Student: One residue stands out on this target, a putative acyltransferase from Cyanophyceae: the only tryptophan in the site, a broad aromatic surface beside a phenylalanine. Before I ask how a 90-residue minibinder should meet it, here are the two chains.

Target sequence: MADFLILEENNQPVAAAAGYTPYSEDYRILSLSRLDAIAQILGWSKQTTIEFQNRYKQLFGDDSQPAFLKPQAPWIIEIVAVVPEARGRGLGKILVGAQLEEGRSRQYSHAGIMIINGNDTARHTYESVGFKPYQTFYADYFNDEFSGLTKFRIRLN
Starting binder: MLKIKKLKMSDKSEKSEKLMKDVILVALKALSADYFDASDEEIEAAAQKLFNLIKEFSKDPKKDPKFKSSSSAFIFLLKIALSAYAFKKK

Tutor: That tryptophan is Trp44 of the target, and at the start the binder meets it with only a small alanine, Ala84 on helix 3. Elsewhere, the binder's first strand pairs with the target strand running from Asp3 to Glu9, and helix 1 covers Pro13 to Ala16. Every structure and every effect on binding we discuss is computed; nothing here has been measured in a laboratory.

Student: The first round has two edits on the binder's helices: glutamate 56 to aspartate and phenylalanine 87 to asparagine. Glu56 has no steady target contact, while Phe87 packs against the target's Glu51 and Arg55. Would this pair disrupt predicted binding?

Tutor: Yes, predicted binding is disrupted, so the starting design remains the running best. Asp56 still touches nothing, and Asn87 only grazes Phe52 and Arg55. The likely reason is that a small polar side chain gives up the packing of an aromatic ring.

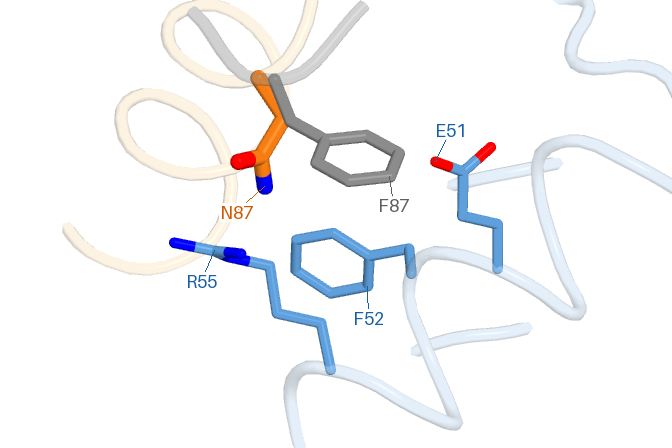
Phenylalanine 87 to asparagine near target Glu51, Phe52 and Arg55, with the old side chain gray, the new one orange and the target blue. Here and below, any dashes link polar atoms that lie close in one sampled model; some don't hold up in repeat predictions, and the text doesn't count them.

Student: Next, two edits on the first strand: lysine 3 to isoleucine and leucine 7 to proline. Lys3 bonds backbone to backbone with the target's Glu8. Leu7 does the same with Phe4 and also packs on it. Is this a neutral change as far as predicted binding goes?

Tutor: Yes, about neutral, and the running best stays. Ile3 keeps its backbone bond. Pro7 loses its own, since proline has no backbone N–H to offer, but still packs on Phe4. New contacts from Met20 to Phe4 and Leu77 to Arg34 may offset the loss.

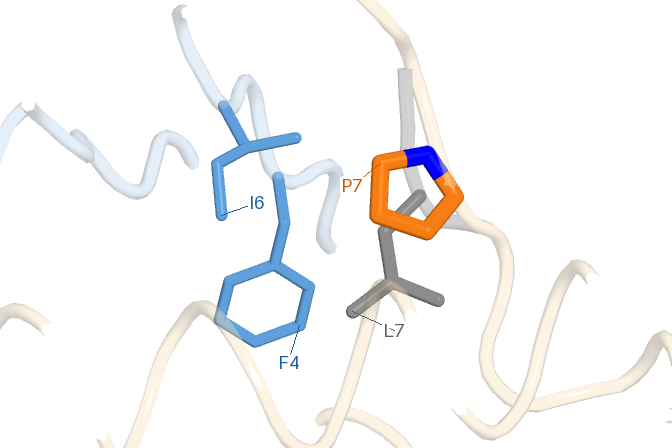
Leucine 7 to proline beside target Phe4 and Ile6.

Student: This round enlarges three alanines: alanine 30 to isoleucine on helix 1, and alanine 81 to phenylalanine and alanine 84 to tyrosine on helix 3. Ala30 packs on the target's Ala81, and its backbone bonds to Arg87. The binder's own Ala81 touches nothing steadily; Ala84 packs on Trp44 and Phe52. Does the trio raise, lower or preserve predicted binding?

Tutor: It lowers it, by a large margin, and is dropped. The model no longer settles on a trustworthy placement, so there are no new contacts to read. Probably the added bulk doesn't fit where the chains lie close, though the round can't say which edit matters most.

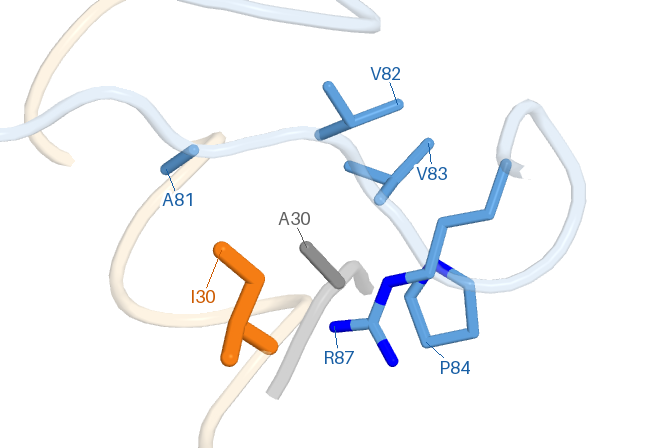
Alanine 30 to isoleucine near target Ala81, Val82, Val83, Pro84 and Arg87.

Student: Now leucine 7 to glutamate on the strand, valine 26 to arginine on helix 1 and leucine 50 to isoleucine on helix 2. Leu7 has its backbone bond and packing with Phe4. Val26 packs on Pro13, Val14, Ala15, Ala16, Ala81 and Val83 of the target. Leu50 has no steady contact. Would these edits disrupt predicted binding?

Tutor: Yes, severely, and the running best is unchanged. Again the placement can't be trusted, so the new contacts are unknown. Two charges now replace oily side chains that faced mostly oily residues, which is a plausible cause, but the edits aren't separated.

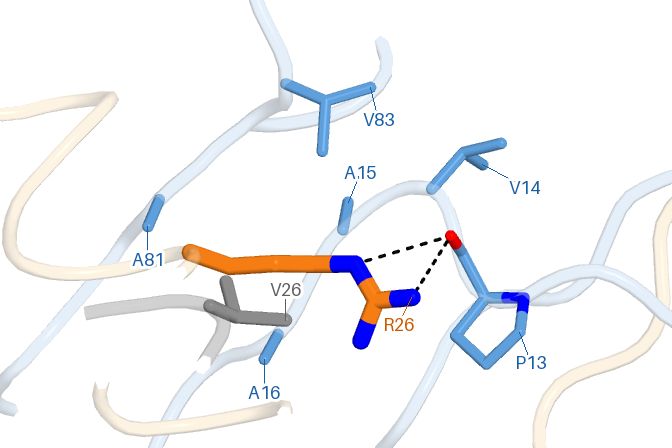
Valine 26 to arginine against target Pro13, Val14, Ala15, Ala16, Ala81 and Val83.

Student: Here aspartate 22 becomes leucine on helix 1, and glutamate 56 again becomes aspartate. Asp22 packs on Pro13 but sits close to the target's Glu8, a like charge. Glu56 touches nothing. Is this neutral for predicted binding?

Tutor: No, it's strongly detrimental in the predictions, and neither edit is kept. Leu22 still packs on Pro13, Met9 gains Ala2, and Val26 loses Val14. Removing a like charge might be expected to help, so the contacts don't explain a drop this large.

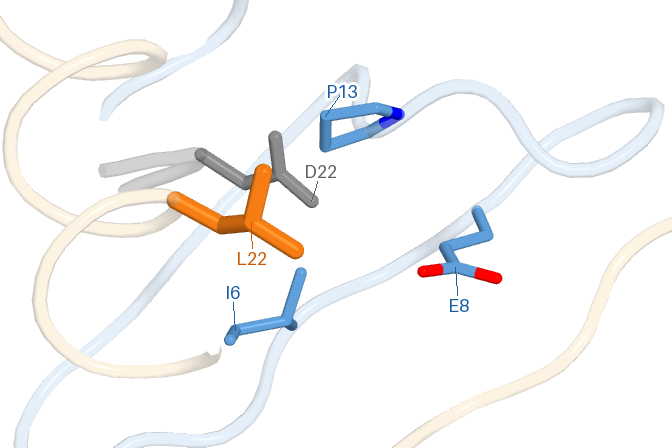
Aspartate 22 to leucine near target Ile6, Glu8 and Pro13.

Student: Three positive charges arrive next: leucine 7 to arginine, leucine 19 to lysine and serine 71 to lysine. Leu7 bonds and packs with Phe4, as before. Leu19, on helix 1, packs on Ile6. Ser71, on helix 3, packs on Ala2, and its side chain bonds to that residue's backbone. Would predicted binding be raised, lowered or preserved?

Tutor: Lowered, and by a lot, so the running best stands. Arg7 keeps the backbone bond and gains a salt bridge with Glu8, but its packing moves to Ile6. Lys19 only brushes Ile6, and Lys71 shifts to the target's Met1. The new salt bridge probably doesn't repay the lost oily packing, though the three edits can't be told apart.

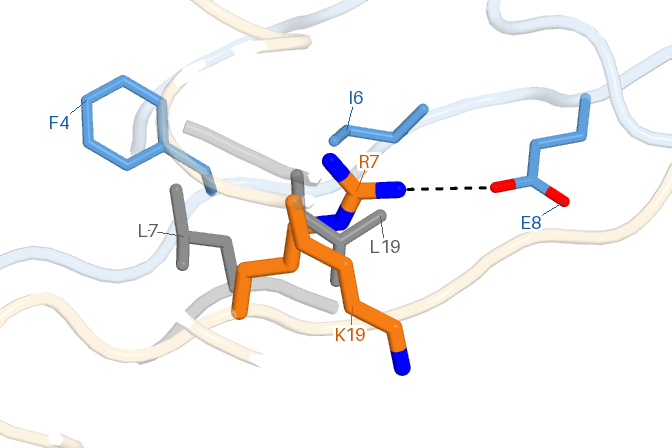
Leucine 7 to arginine and leucine 19 to lysine near target Phe4, Ile6 and Glu8.

Student: Another three: aspartate 22 to tyrosine, lysine 29 to glutamate and phenylalanine 76 to methionine. Asp22 has the contacts we saw. Lys29, on helix 1, packs on Val83, and Phe76, on helix 3, packs on Leu30. Would they disrupt predicted binding?

Tutor: Yes, heavily, and all three are set aside. Tyr22 stays on Pro13, Glu29 makes only faint contact around Val83, and Met76 reaches Arg28, Ile29 and Leu30. Since position 76 gains contacts, the trouble may lie elsewhere. Both rounds that replace Asp22 fall far, but the contacts don't show why.

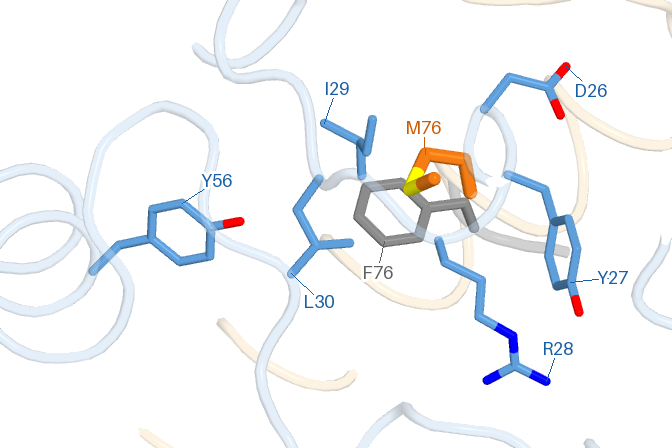
Phenylalanine 76 to methionine near target Asp26, Tyr27, Arg28, Ile29, Leu30 and Tyr56.

Student: Two milder swaps: phenylalanine 57 to tyrosine on helix 2 and leucine 78 to isoleucine on helix 3. Phe57 packs on the target's Arg34; Leu78 packs on Phe4 and Ile79. Is this neutral for predicted binding?

Tutor: Yes, essentially neutral, so the running best doesn't change. Tyr57 still packs on Arg34, presumably because it keeps an aromatic ring. Ile78 holds Phe4 and Ile79 more loosely, while Phe87 picks up Thr48.

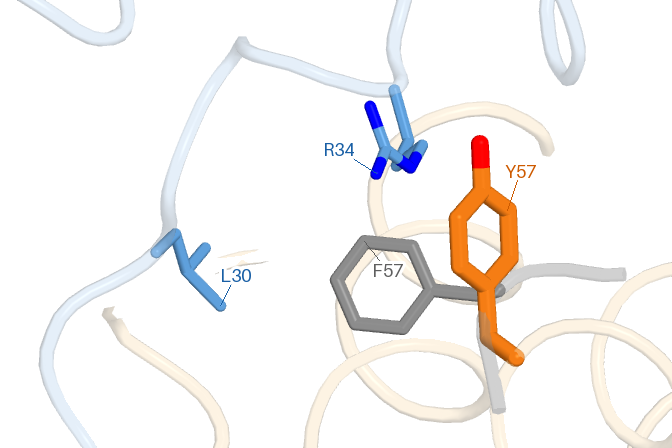
Phenylalanine 57 to tyrosine beside target Leu30 and Arg34.

Student: The next set is leucine 2 to isoleucine on the strand, alanine 46 to isoleucine on helix 2 and phenylalanine 76 to asparagine on helix 3. Leu2 packs on the target's Leu7 and Glu9, Ala46 touches nothing steadily, and Phe76 packs on Leu30. Does predicted binding rise, fall or hold?

Tutor: It rises, and all three edits carry forward into a new running best. Ile2 keeps Leu7 but drops Glu9, Ile46 lightly touches Ile41 and Leu42, and Asn76 stays on Leu30. Leu77 also gains Arg34. Ile46 may help by adding oily surface near oily residues, but the credit belongs to the set.

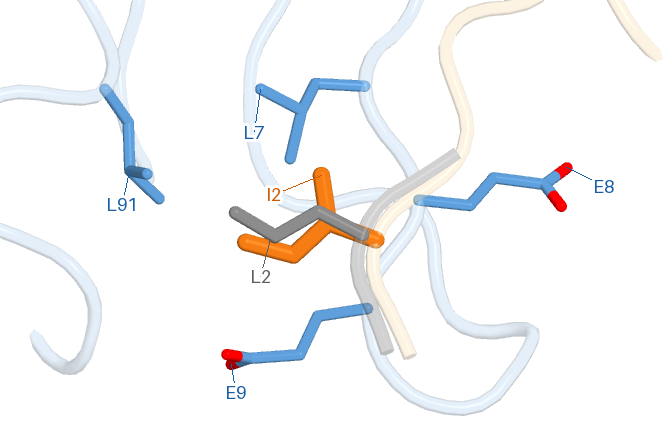
Leucine 2 to isoleucine near target Leu7, Glu8, Glu9 and Leu91.

Student: From that new design, asparagine 76 goes to histidine and alanine 84 to isoleucine. Asn76 packs on Leu30, and Ala84 on Trp44 and Phe52. Would this disrupt predicted binding?

Tutor: Yes, it is predicted to bind worse, and the running best holds. His76 stays on Leu30. Ile84 touches more than alanine did: Leu35, Ile38 and Leu42 as well as Trp44 and Phe52. More contact with a worse result hints at crowding, but the contacts alone don't settle it.

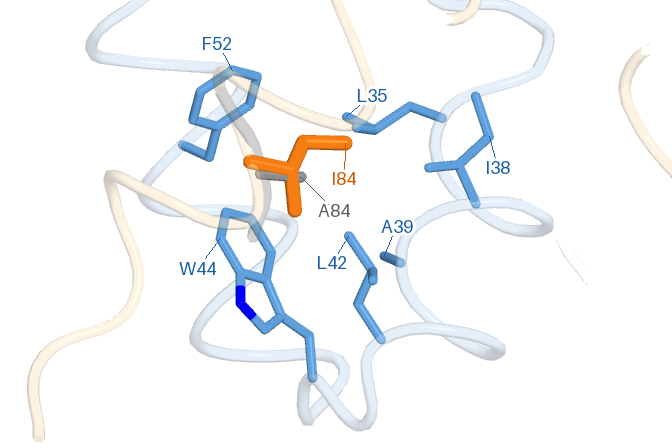
Alanine 84 to isoleucine near target Leu35, Ile38, Ala39, Leu42, Trp44 and Phe52.

Student: Now valine 26 to histidine and isoleucine 80 to leucine. Val26 packs on Pro13, Val14, Ala15, Ala81 and Val83; Ile80, on helix 3, packs on Leu32, Ile38 and Tyr56. Is that neutral for predicted binding?

Tutor: No, it's far worse in the predictions, and neither edit stays. The model finds no placement it can stand behind, so the contacts are unreadable. A polar ring among those oily residues is a likely culprit, but this round can't clear Leu80.

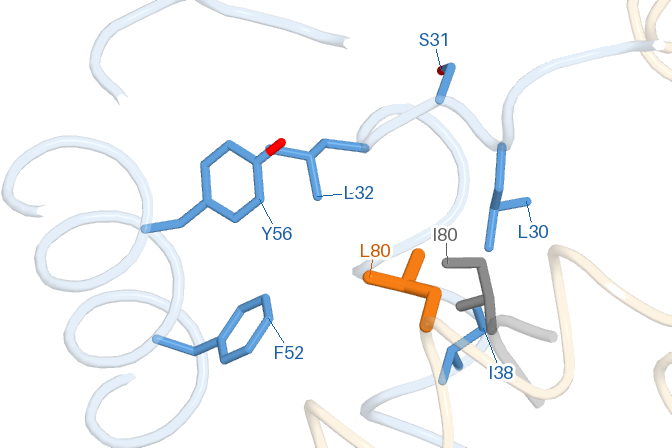
Isoleucine 80 to leucine near target Leu30, Ser31, Leu32, Ile38, Phe52 and Tyr56.

Student: Leucine 80 returns, this time with methionine 9 to phenylalanine in the loop after the strand. Met9 packs on the target's Ala2, and Ile80 has the contacts just listed. Is predicted binding raised, lowered or preserved?

Tutor: Raised, and both edits join the running best. Phe9 stays on Ala2. Leu80 now packs on Leu30, Leu32, Leu35, Ile38 and Phe52, so its shape probably suits this oily pocket better. With Leu80 present in a gain, His26 looks the likelier problem in the previous round.

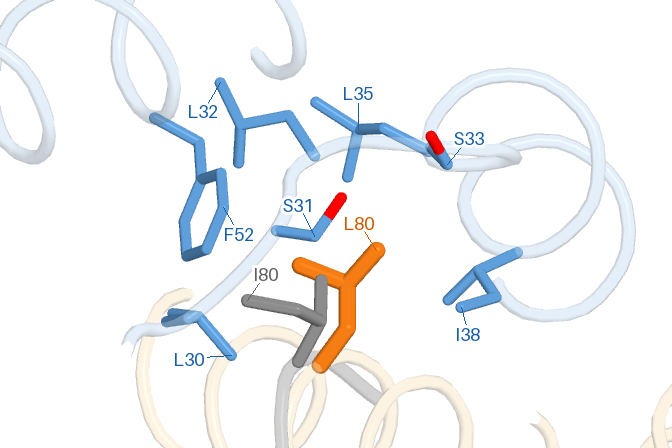
Isoleucine 80 to leucine near target Leu30, Ser31, Leu32, Ser33, Leu35, Ile38 and Phe52.

Student: Two edits on helix 3 follow: serine 72 to leucine and, again, alanine 84 to isoleucine. Ser72 packs on the target's Tyr27, and Ala84 now packs on Trp44. Would they disrupt predicted binding?

Tutor: Yes, the pair is predicted to be worse and is not kept. Leu72 moves to Tyr20, and Ile84 spreads over the same five residues as before. Ser69 loses its hydrogen bond to Glu25. Crowding at 84 remains a possible reason, though Leu72 shares the blame.

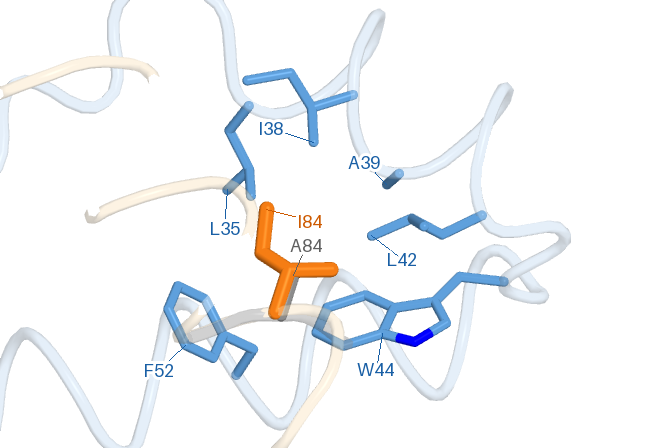
Alanine 84 to isoleucine near target Leu35, Ile38, Ala39, Leu42, Trp44 and Phe52, in the updated design.

Student: Back to the strand: isoleucine 2 to lysine and lysine 6 to isoleucine, plus serine 69 to aspartate in the loop before helix 3. Ile2 packs on Leu7. Lys6 packs on Asp3 and Leu5 and forms salt bridges with Asp3 and Glu102. Ser69 hydrogen-bonds to Glu25. Is this neutral for predicted binding?

Tutor: No, it's detrimental in the predictions, and the running best stays. Lys2 barely reaches Glu9 and Asn10, Ile6 packs on Leu5, Leu7 and Leu95, and Asp69 touches nothing. The strand's backbone partners change too, with Lys3 leaving Glu8 for Asn10. Losing Lys6's charge pairing is a likely part of the cost.

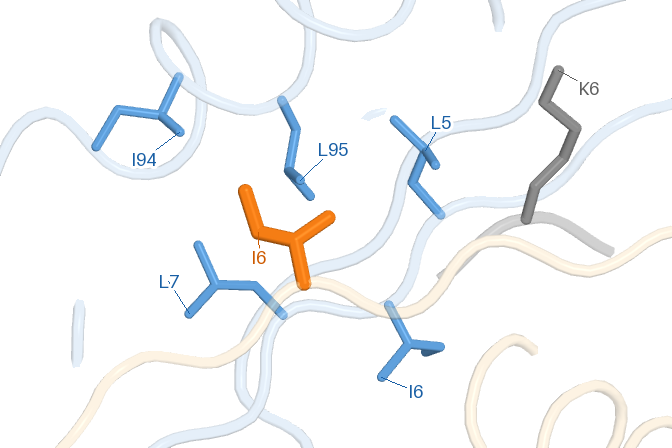
Lysine 6 to isoleucine near target Leu5, Ile6, Leu7, Ile94 and Leu95, with the old binder laid onto the new pose.

Student: Isoleucine 2 to lysine comes back with alanine 84 to isoleucine and lysine 90 to arginine at the chain's end. Ile2 packs on Leu7, Ala84 on Trp44, and Lys90 on nothing. Would predicted binding rise, fall or hold?

Tutor: It falls, and nothing is carried forward. Lys2 packs on Glu9 instead of Leu7, Ile84 covers its usual five residues, and Arg90 grazes Arg55. Lysine 2 gives up an oily contact, which may matter, but Ile84 has also been present in every round that tried it and lost.

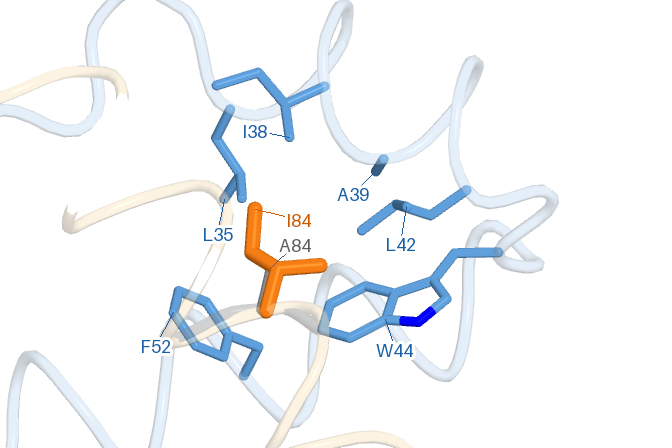
Alanine 84 to isoleucine near target Leu35, Ile38, Ala39, Leu42, Trp44 and Phe52, alongside lysine 2 and arginine 90.

Student: Next, lysine 5 to tyrosine, serine 71 to methionine and lysine 79 to aspartate. Lys5 pairs through its backbone with Ile6 and forms a salt bridge with Glu8. Ser71 grazes Ala2 and Glu25. Lys79, on helix 3, packs on Ile79, forms a salt bridge with Glu78 and bonds through its side chain to Tyr27's backbone. Would this disrupt predicted binding?

Tutor: Yes, predicted binding is worse, and the running best remains. Tyr5 keeps the backbone bond and packs on Glu8 without the salt bridge. Met71 packs on Ala2, and Asp79 turns to Arg28 for a new salt bridge. The lost pairings with Glu8 and Glu78 are a reasonable explanation, shared among the edits.

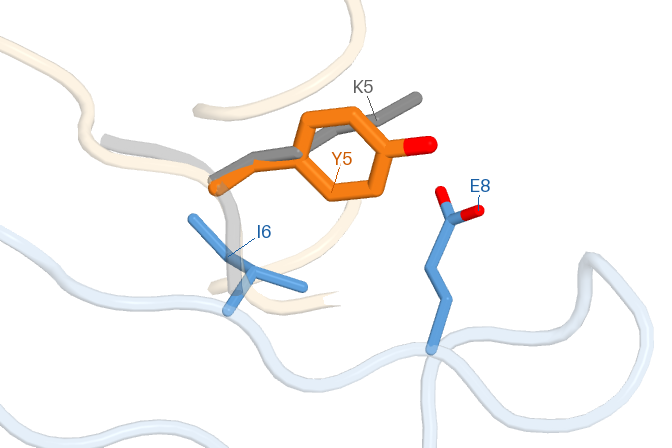
Lysine 5 to tyrosine near target Ile6 and Glu8.

Student: Then isoleucine 4 to valine on the strand, with phenylalanine 74 to asparagine and leucine 77 to lysine on helix 3. Ile4 packs on Leu5, Leu7 and Leu95, Phe74 on Phe4, and Leu77 on Arg34. Is this neutral for predicted binding?

Tutor: No, it's far worse in the predictions, and all three are rejected. Val4 loses Leu95, while Asn74 and Lys77 have no steady contact at all. The likely reason is lost oily packing at three places at once, with no way to rank them.

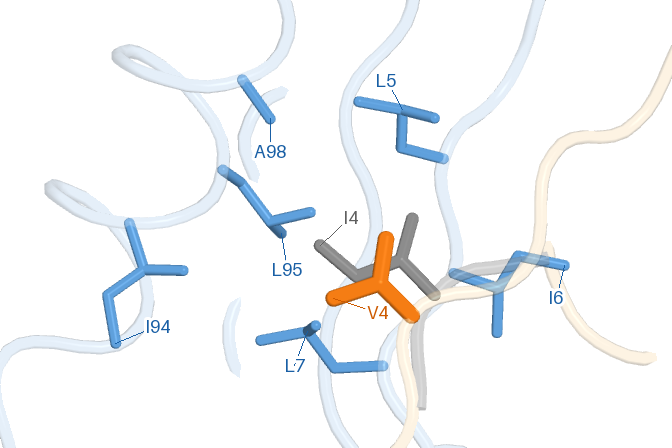
Isoleucine 4 to valine near target Leu5, Ile6, Leu7, Ile94, Leu95 and Ala98.

Student: So which design comes out on top?

Tutor: The one carrying isoleucine 2, phenylalanine 9, isoleucine 46, asparagine 76 and leucine 80. It is predicted to bind far better than the start, with a confidently modelled interface.

Final binder: MIKIKKLKFSDKSEKSEKLMKDVILVALKALSADYFDASDEEIEAIAQKLFNLIKEFSKDPKKDPKFKSSSSAFINLLKLALSAYAFKKK

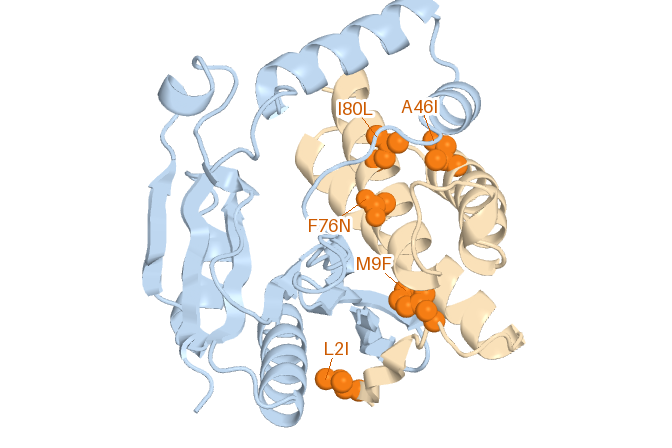
The whole final complex, target pale blue and binder pale orange, with the side chains that differ from the start as orange spheres.

Student: What does this target want from a binder?

Tutor: The predictions favor a strand that alternates its duties. Ile4 supplies oily packing for Leu5, Leu7 and Leu95, while Lys5 and Lys6 answer the acids Glu8, Asp3 and Glu102. Position 2 does better oily than as lysine, and position 7 tolerates proline but sits in poor rounds as glutamate or arginine.

On helix 1, keep Val26 small and oily against Pro13 to Ala15; arginine and histidine both appear in steep losses. Keep Asp22 too, though its value is unexplained.

On helix 3, the predictions favor Phe74 on Phe4, leucine at 80 in the oily pocket, Lys79 near Glu78, and an aromatic ring at 87. At 57 on helix 2, phenylalanine and tyrosine serve about equally against Arg34.

Avoid charges facing oily patches, and be wary of bulk at Ala84 beside Trp44: isoleucine and tyrosine there appear only in losing rounds, even when contacts increase. Most edits came in groups, so treat these as leanings, not proofs.